Student: The target is a prophage protein from Lactococcus, with this sequence: MAFNSYMEWKEAVDKIGFNDVILGVKDTLDKNTLYIQIASSKVVGADNFKFVVGYTYNVVASVENVDSRLVAQLAELLDSGLEMIGFSDTSHLYNYSGNVYIPVGSKGQAWE

The starting binder is a nanobody, numbered sequentially along its chain: QLQLVESGGGLVQAGGSLRLSCTASGFTVSMGWFRQGPGKEREFVASIKGLTGTTYYADSVKGRFTISRDNAKNTLYLQMNSLKSEDTAVYYCATKKPVQSGGQYRLRWYYWGKGTRVTVSS

The predicted pose of the binder on its target:
Amino acid sequence: MAFNSYMEWKEAVDKIGFNDVILGVKDTLDKNTLYIQIASSKVVGADNFKFVVGYTYNVVASVENVDSRLVAQLAELLDSGLEMIGFSDTSHLYNYSGNVYIPVGSKGQAWE
Amino acid sequence: QLQLVESGGGLVQAGGSLRLSCTASGFTVSMGWFRQGPGKEREFVASIKGLTGTTYYADSVKGRFTISRDNAKNTLYLQMNSLKSEDTAVYYCATKKPVQSGGQYRLRWYYWGKGTRVTVSS
Repeated sequence: MAFNSYMEWKEAVDKIGFNDVILGVKDTLDKNTLYIQIASSKVVGADNFKFVVGYTYNVVASVENVDSRLVAQLAELLDSGLEMIGFSDTSHLYNYSGNVYIPVGSKGQAWE
Repeated sequence: QLQLVESGGGLVQAGGSLRLSCTASGFTVSMGWFRQGPGKEREFVASIKGLTGTTYYADSVKGRFTISRDNAKNTLYLQMNSLKSEDTAVYYCATKKPVQSGGQYRLRWYYWGKGTRVTVSS
């Protein structure tokens, strides 16, 4: 799947219907919530110049069930599958992590 | 248990058209069409993502076949135009199931219909 910008990808994410979609990381994860952060940038160079051409975003989905529709739909939007990275005994939430690479848009910036 | 039911197959002359349908009994993510011709292995034809509507086609059908989906009816379509004898096959509707193995969560083509036969005569 190829997206031309973060906002194009985010528009598809918004159709999934998580309770909330949060940029960044929180100490306590909420149910049926998606957390998005920048994992890395891709840079290309020519002589002494470097240009960011895209970003890899990391997502963490915190969901109530291992067979969640939210996770299945999220998996369609990522480059790799998801990895179950934990289960919270306190909140009874399952946490899945995955990544997606998205090229920069016309302004050459993340989050646009 | 998810069920997929295809329809719309038949006999058609080369250069003709057919439209296949597939109704799913429950929630699906990506859906797709595969086919198996006489003496051949099952091959990918086309797929469509449920969220984005992004479509993918095998090179052999690009420009002739169009995949689409009606989310309200949970129905997948394949419009087949400019049919060739090489398109003769049993056409299968498919959708993905989550599979977890070794901590990895992947979507694999897992649910399959029984197929609908398409015969293209010269």

How does it sit on the target?

Tutor: All structures and binding effects here are computed, not measured. Binder F27, V29, L51 and L107 lie against a helical surface that includes target K15, I16, R69, A72, Q73, A75 and L77. Target E76 makes hydrogen bonds with binder S30 and K49. Along a neighbouring target strand, binder G103 and Y105 pair backbone to backbone with M84 and L82, respectively.

Student: What does the binder mutation L51I do?

Tutor: It is predicted to improve binding and is carried forward. Isoleucine keeps leucine's contacts with target K15, I16 and Q73, trading L77 for A12. Binder G50 also gains a backbone hydrogen bond to target E76, and binder Y105 reaches target Y96. Branching nearer the backbone may suit this largely hydrophobic patch.

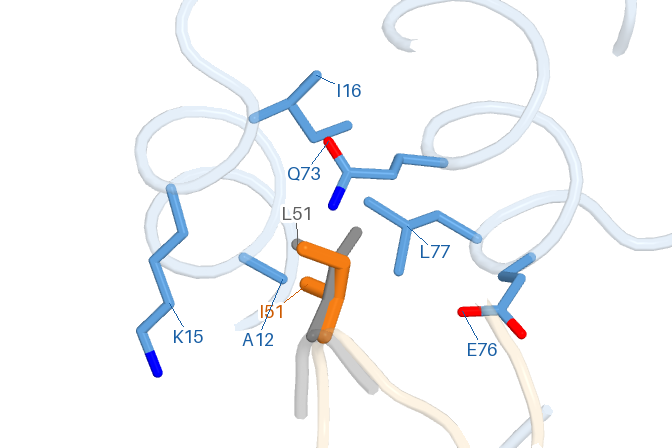
L51I beside target A12, K15, I16 and Q73, with the old side chain gray, the new one orange and target residues blue. The close-ups each come from a single predicted structure, whose polar contacts are dashed; the text counts only contacts that most of the models share.

Student: What about I51E at the same position?

Tutor: That mutant scores far below the best design so far. Isoleucine lies against target A12, K15, I16 and Q73, whereas glutamate yields no reliable binding pose. Burying a charge there probably costs more than nearby K15 could repay.

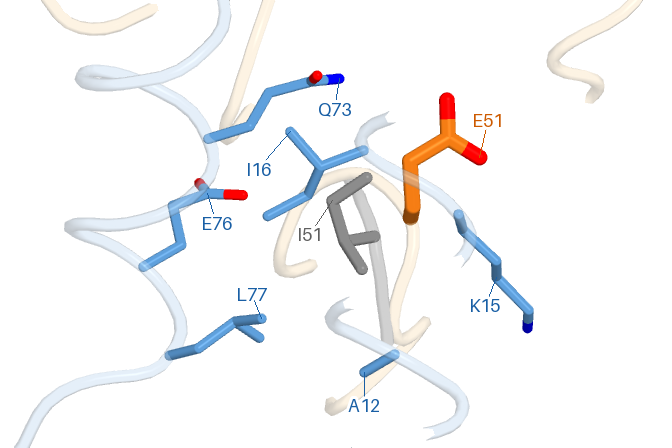
I51E overlaid on the earlier pose, near target A12, K15, I16 and Q73.

Student: And V29R, G103Y and L107Y together?

Tutor: A large predicted loss, with no dependable placement of the binder. Beforehand, binder V29 and L107 rest on the target helix around A72 and A75, while G103 bonds to target M84. Larger side chains may crowd the interface, but no single mutation can be blamed.

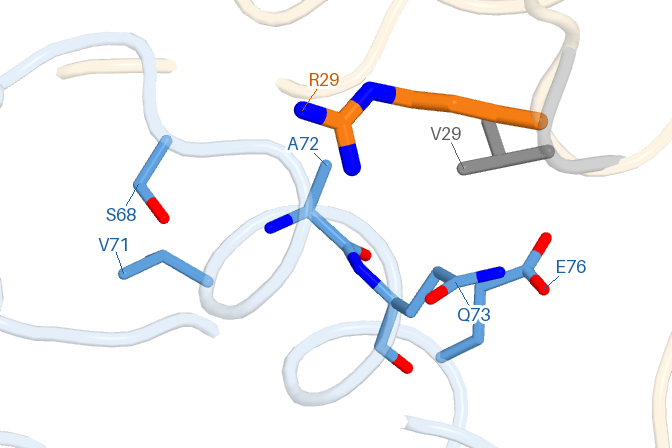
V29R overlaid on the earlier pose, beside target A72, Q73 and E76.

Student: How does P98L with G103L fare?

Tutor: It scores far above the best design so far, and both mutations stay. Proline only grazes target A72, while L98 packs against target V71 and L82. L103 loses glycine's backbone bond to target M84 and just brushes the strand. Binder Y105 shifts from target V71 and A72 to M84, and binder I51 gains a backbone bond to target E76. The new hydrophobic packing at 98 is a plausible cause, though the mutations are not separated.

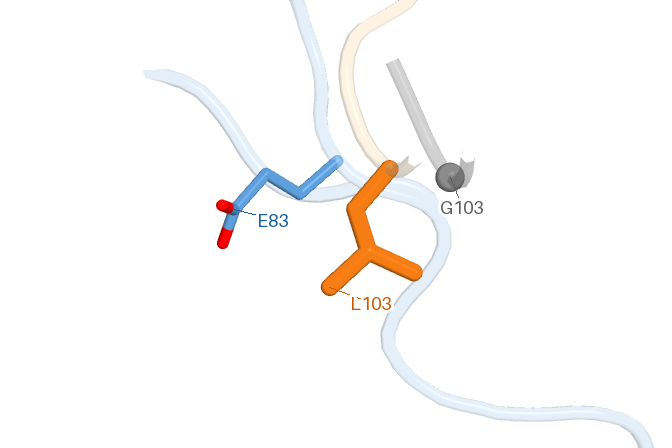
G103L beside target E83.

Student: What happens with L103E and L107T?

Tutor: They are expected to hurt considerably. E103 replaces a light nonpolar contact with a negative charge near target E83, also negative. T107 touches target A72 instead of leucine's A75 and E76, and binder G50 and I51 lose their backbone bonds to target E76. Repulsion and poorer anchoring could both contribute.

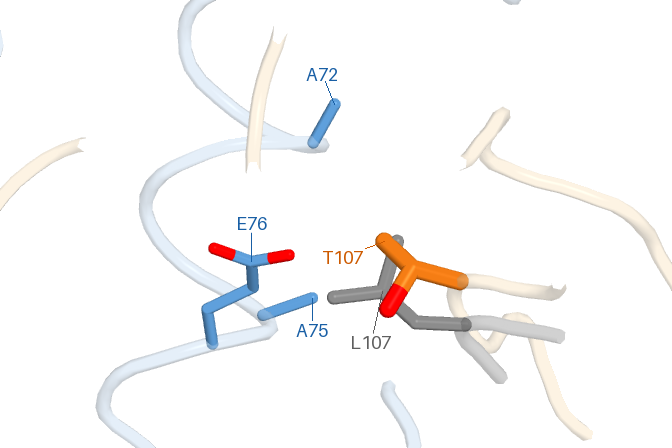
L107T beside target A72, A75 and E76.

Student: What does the charge reversal K49E do?

Tutor: It is predicted to be tolerated, scoring about the same, so K49 stays. Lysine's hydrogen bond to the target E76 backbone gives way to packing against target M1, while binder L103 gains a backbone bond to target M84. A positive charge seems unnecessary here.

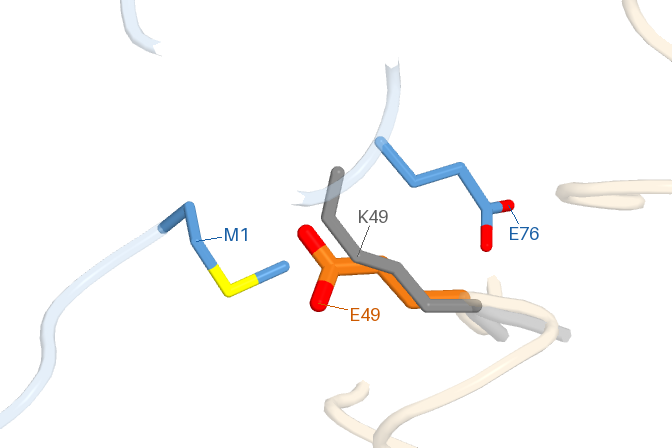
K49E beside target M1 and E76.

Student: And the combination S30T, I51L and L103F?

Tutor: It scores level with the best design so far and is not kept. Threonine retains a hydroxyl and serine's hydrogen bonds to target E76. L51 loses contact with target A12 and Q73, while F103 makes the backbone bond to target M84 that L103 lacks. Small gains and losses may cancel.

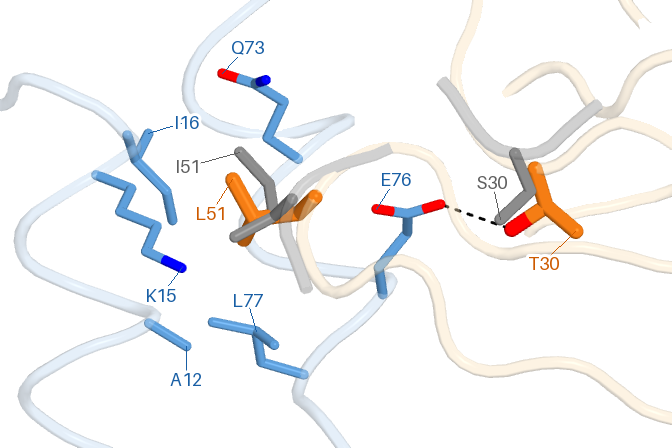
I51L and S30T near target A12, I16, Q73, E76 and L77.

Student: What if S30T comes with Q100R and Y110E?

Tutor: Predicted binding is essentially unchanged, and the design stays as it is. T30 again preserves the bonds to target E76. Binder positions 100 and 110 have no stable contact with the target before or after, which may be why they accept new charges.

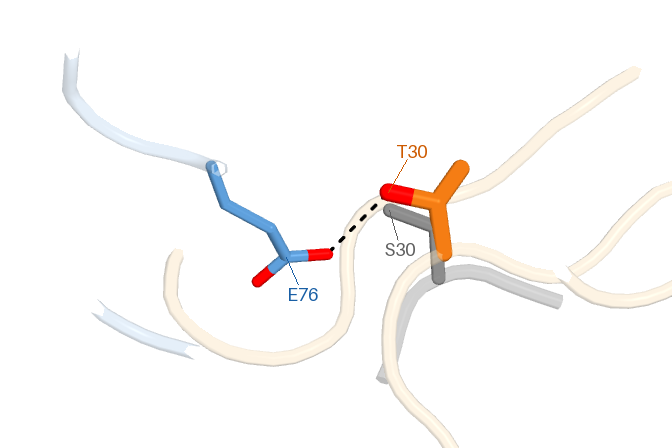
S30T beside target E76.

Student: How about T52I with L107Y?

Tutor: This pair is predicted to be very damaging. Binder T52 ordinarily touches target F3, and L107 covers target A75 and E76, but the mutant cannot be placed with confidence. Tyrosine may be too bulky against the helix, although the change at 52 could also matter.

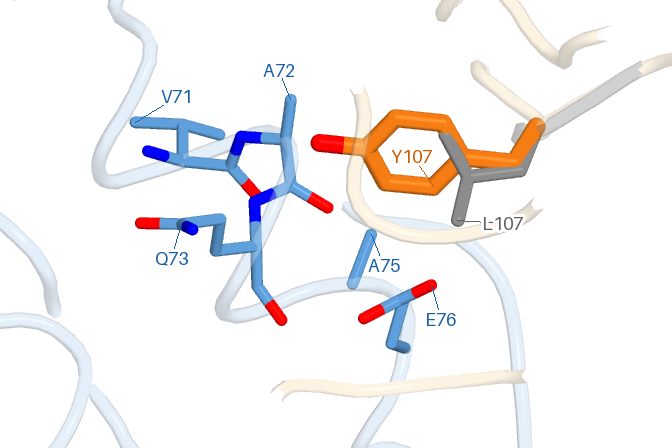
L107Y overlaid on the earlier pose, near target A72, A75 and E76.

Student: What do K49H, I51V and Y105F give?

Tutor: A predicted gain, and all three are carried forward. H49 keeps lysine's bond to the target E76 backbone and adds packing against target M1 and E76. The smaller V51 holds target A12, Q73 and L77 but gives up K15, I16 and its backbone bond to E76. F105 retains tyrosine's contacts with target L82, M84 and Y96, suggesting that the hydroxyl is dispensable. Binder L103 also bonds to target M84, and binder Q104 meets target E83. The credit belongs to the combination.

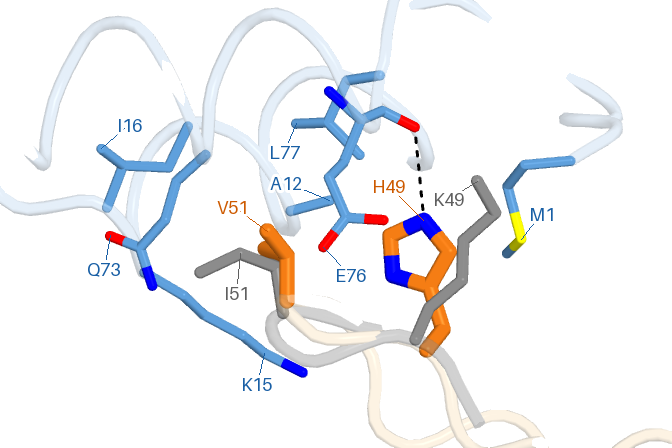
I51V and K49H near target M1, A12, Q73, E76 and L77.

Student: What about T52A, Y56R and L98Y?

Tutor: That mutant scores far below the best design so far. A52 keeps little of threonine's contact with target M1, and R56 loses tyrosine's faint one. Y98 extends beyond target V71 to A75 and L82, but binder F105 loses its packing against L82, and binder L103 its bond to target M84. The larger ring may disturb its neighbours, though its effect is not isolated.

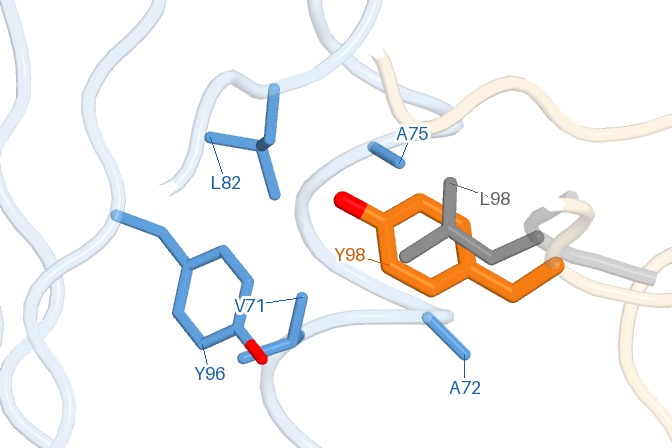
L98Y beside target V71, A75 and L82.

Student: And S30F, L98A and L107G?

Tutor: They are predicted to impair binding severely, and no trustworthy pose emerges. The mutations remove the hydroxyl that bonds to target E76 and strip back the leucines covering target V71, A75 and E76. Any of these could account for the loss.

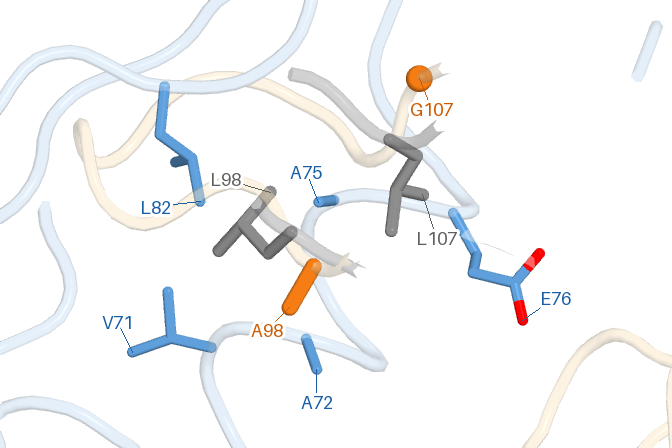
L98A and L107G overlaid on the earlier pose, near target V71, A75 and E76.

Student: What does T52Y do alone?

Tutor: It brings a large predicted loss. Threonine touches target M1, while tyrosine keeps that contact, adds target F3 and E8, and hydrogen-bonds to E8. The contacts do not explain this outcome.

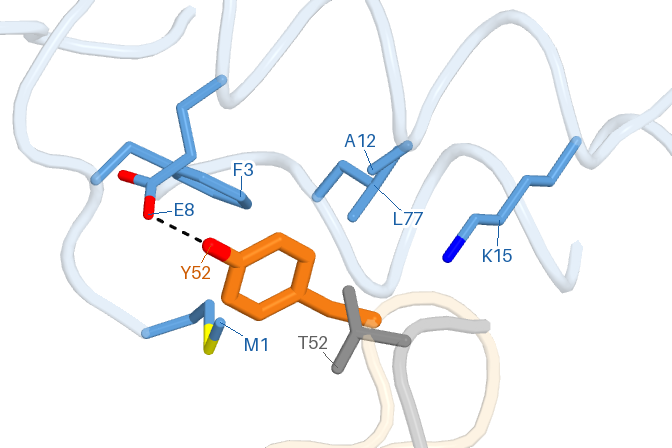
T52Y beside target M1, F3 and E8.

Student: How does G50L compare?

Tutor: It is expected to hurt a great deal. Leucine touches target Q73, but glycine's backbone bond to target E76 disappears, and binder F27 and V51 both lose contact with Q73. There seems to be little room for a side chain here without rearranging the neighbours.

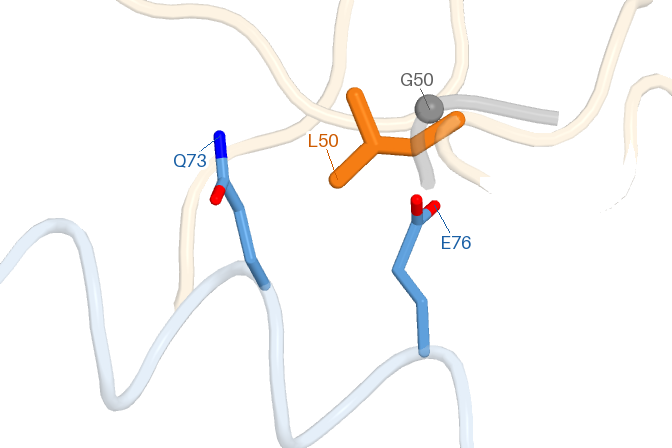
G50L beside target Q73 and E76.

Student: And L98Q?

Tutor: It scores far below the best design so far. Leucine rests against target V71, whereas glutamine leaves the binder's placement uncertain. The side chains are of broadly similar size, so this single mutation suggests that the position needs hydrophobic character.

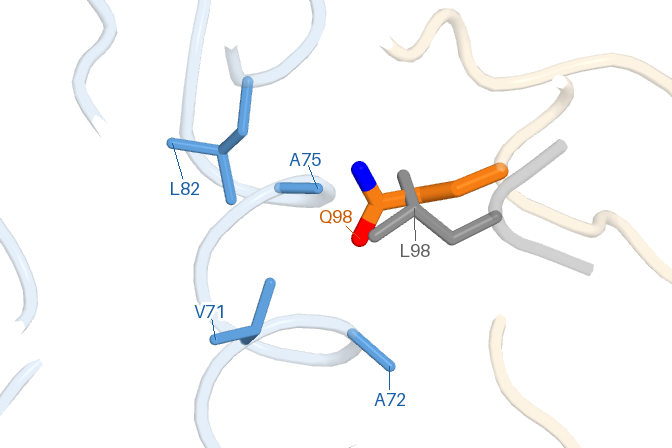
L98Q near target V71, A72, A75 and L82.

Student: What comes of G50S, R106Y and L107F?

Tutor: The set is predicted to be strongly damaging, with no convincing bound arrangement. Beforehand, binder G50 bonds to target E76, R106 skims target S80, and L107 sits on target A75 and E76. Crowding at 50 or 107 would fit the other mutants, but remains an inference.

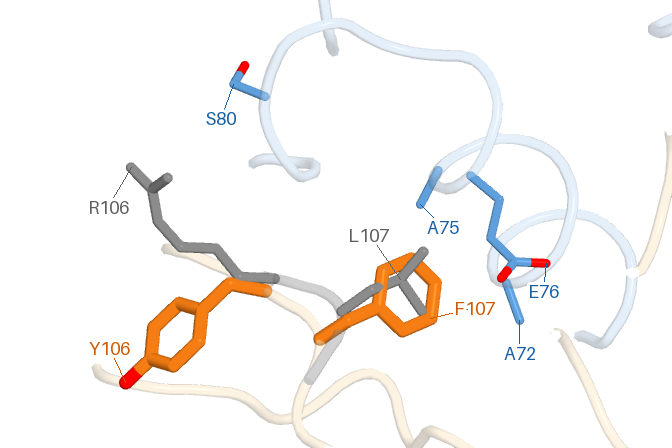
L107F and R106Y near target A75, E76 and S80.

Student: What about F27Y with S30N?

Tutor: Predicted binding falls sharply, and the pose is unresolved. Binder F27 had the surface of target R69 and Q73 to lie on, and S30 its bonds to target E76. An added ring hydroxyl or a longer polar side chain might upset that geometry, and the pair cannot tell us which.

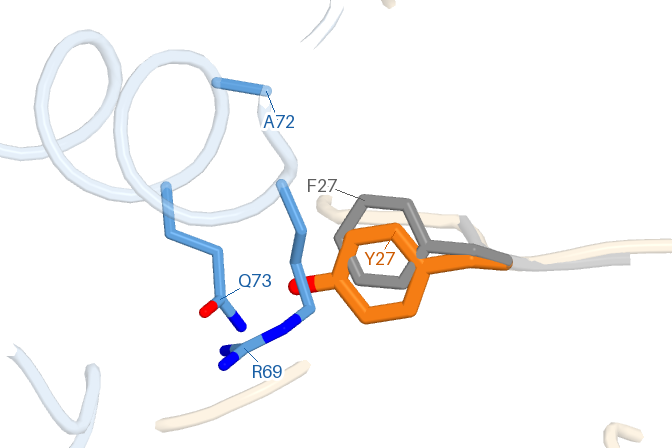
F27Y overlaid on the earlier pose, beside target R69, A72 and Q73.

Student: And Y56I with R106Q?

Tutor: The pair is predicted to be tolerated, with no real change, and is not kept. Binder position 56 loses a marginal contact with target M1, while 106 only brushes target S80 either way. Both appear peripheral.

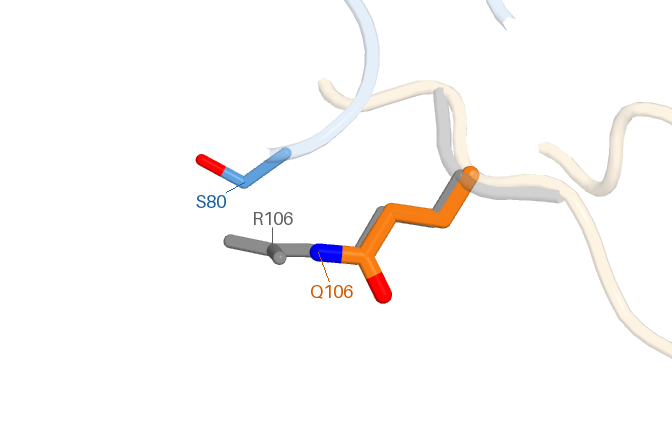
R106Q beside target S80.

Student: Which design ranks highest overall?

Tutor: The one carrying K49H, L51V, P98L, G103L and Y105F. It scores far above the start, and its interface is predicted with confidence. Its sequence is: QLQLVESGGGLVQAGGSLRLSCTASGFTVSMGWFRQGPGKEREFVASIHGVTGTTYYADSVKGRFTISRDNAKNTLYLQMNSLKSEDTAVYYCATKKLVQSGLQFRLRWYYWGKGTRVTVSS

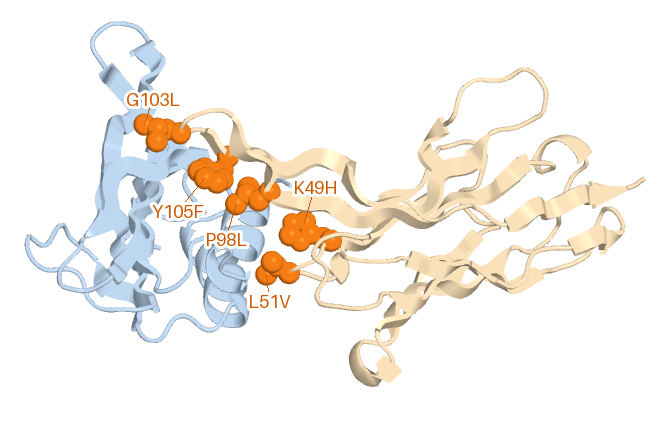
The whole final complex, with the target pale blue, the binder pale orange and side chains that differ from the start as orange spheres.

Student: What does this target want from a binder?

Tutor: The predictions favor hydrogen bonds around target E76, surrounded by closely fitting hydrophobic side chains. On the binder, that means a small hydroxyl residue at 30, glycine at 50, and histidine as a workable choice at the more permissive 49. The target helices are best covered by binder F27, V29, isoleucine or valine at 51, and leucines at 98 and 107. At the target strand, the predictions favor backbone pairing from binder 103 and 105, with an aromatic ring at 105 over target L82, M84 and Y96.

They disfavor glutamate at binder 51, glutamine at 98, and bulk at 50 or 52. An acidic residue near target E83 and replacements for binder L107 also look risky, although those appear only alongside other mutations.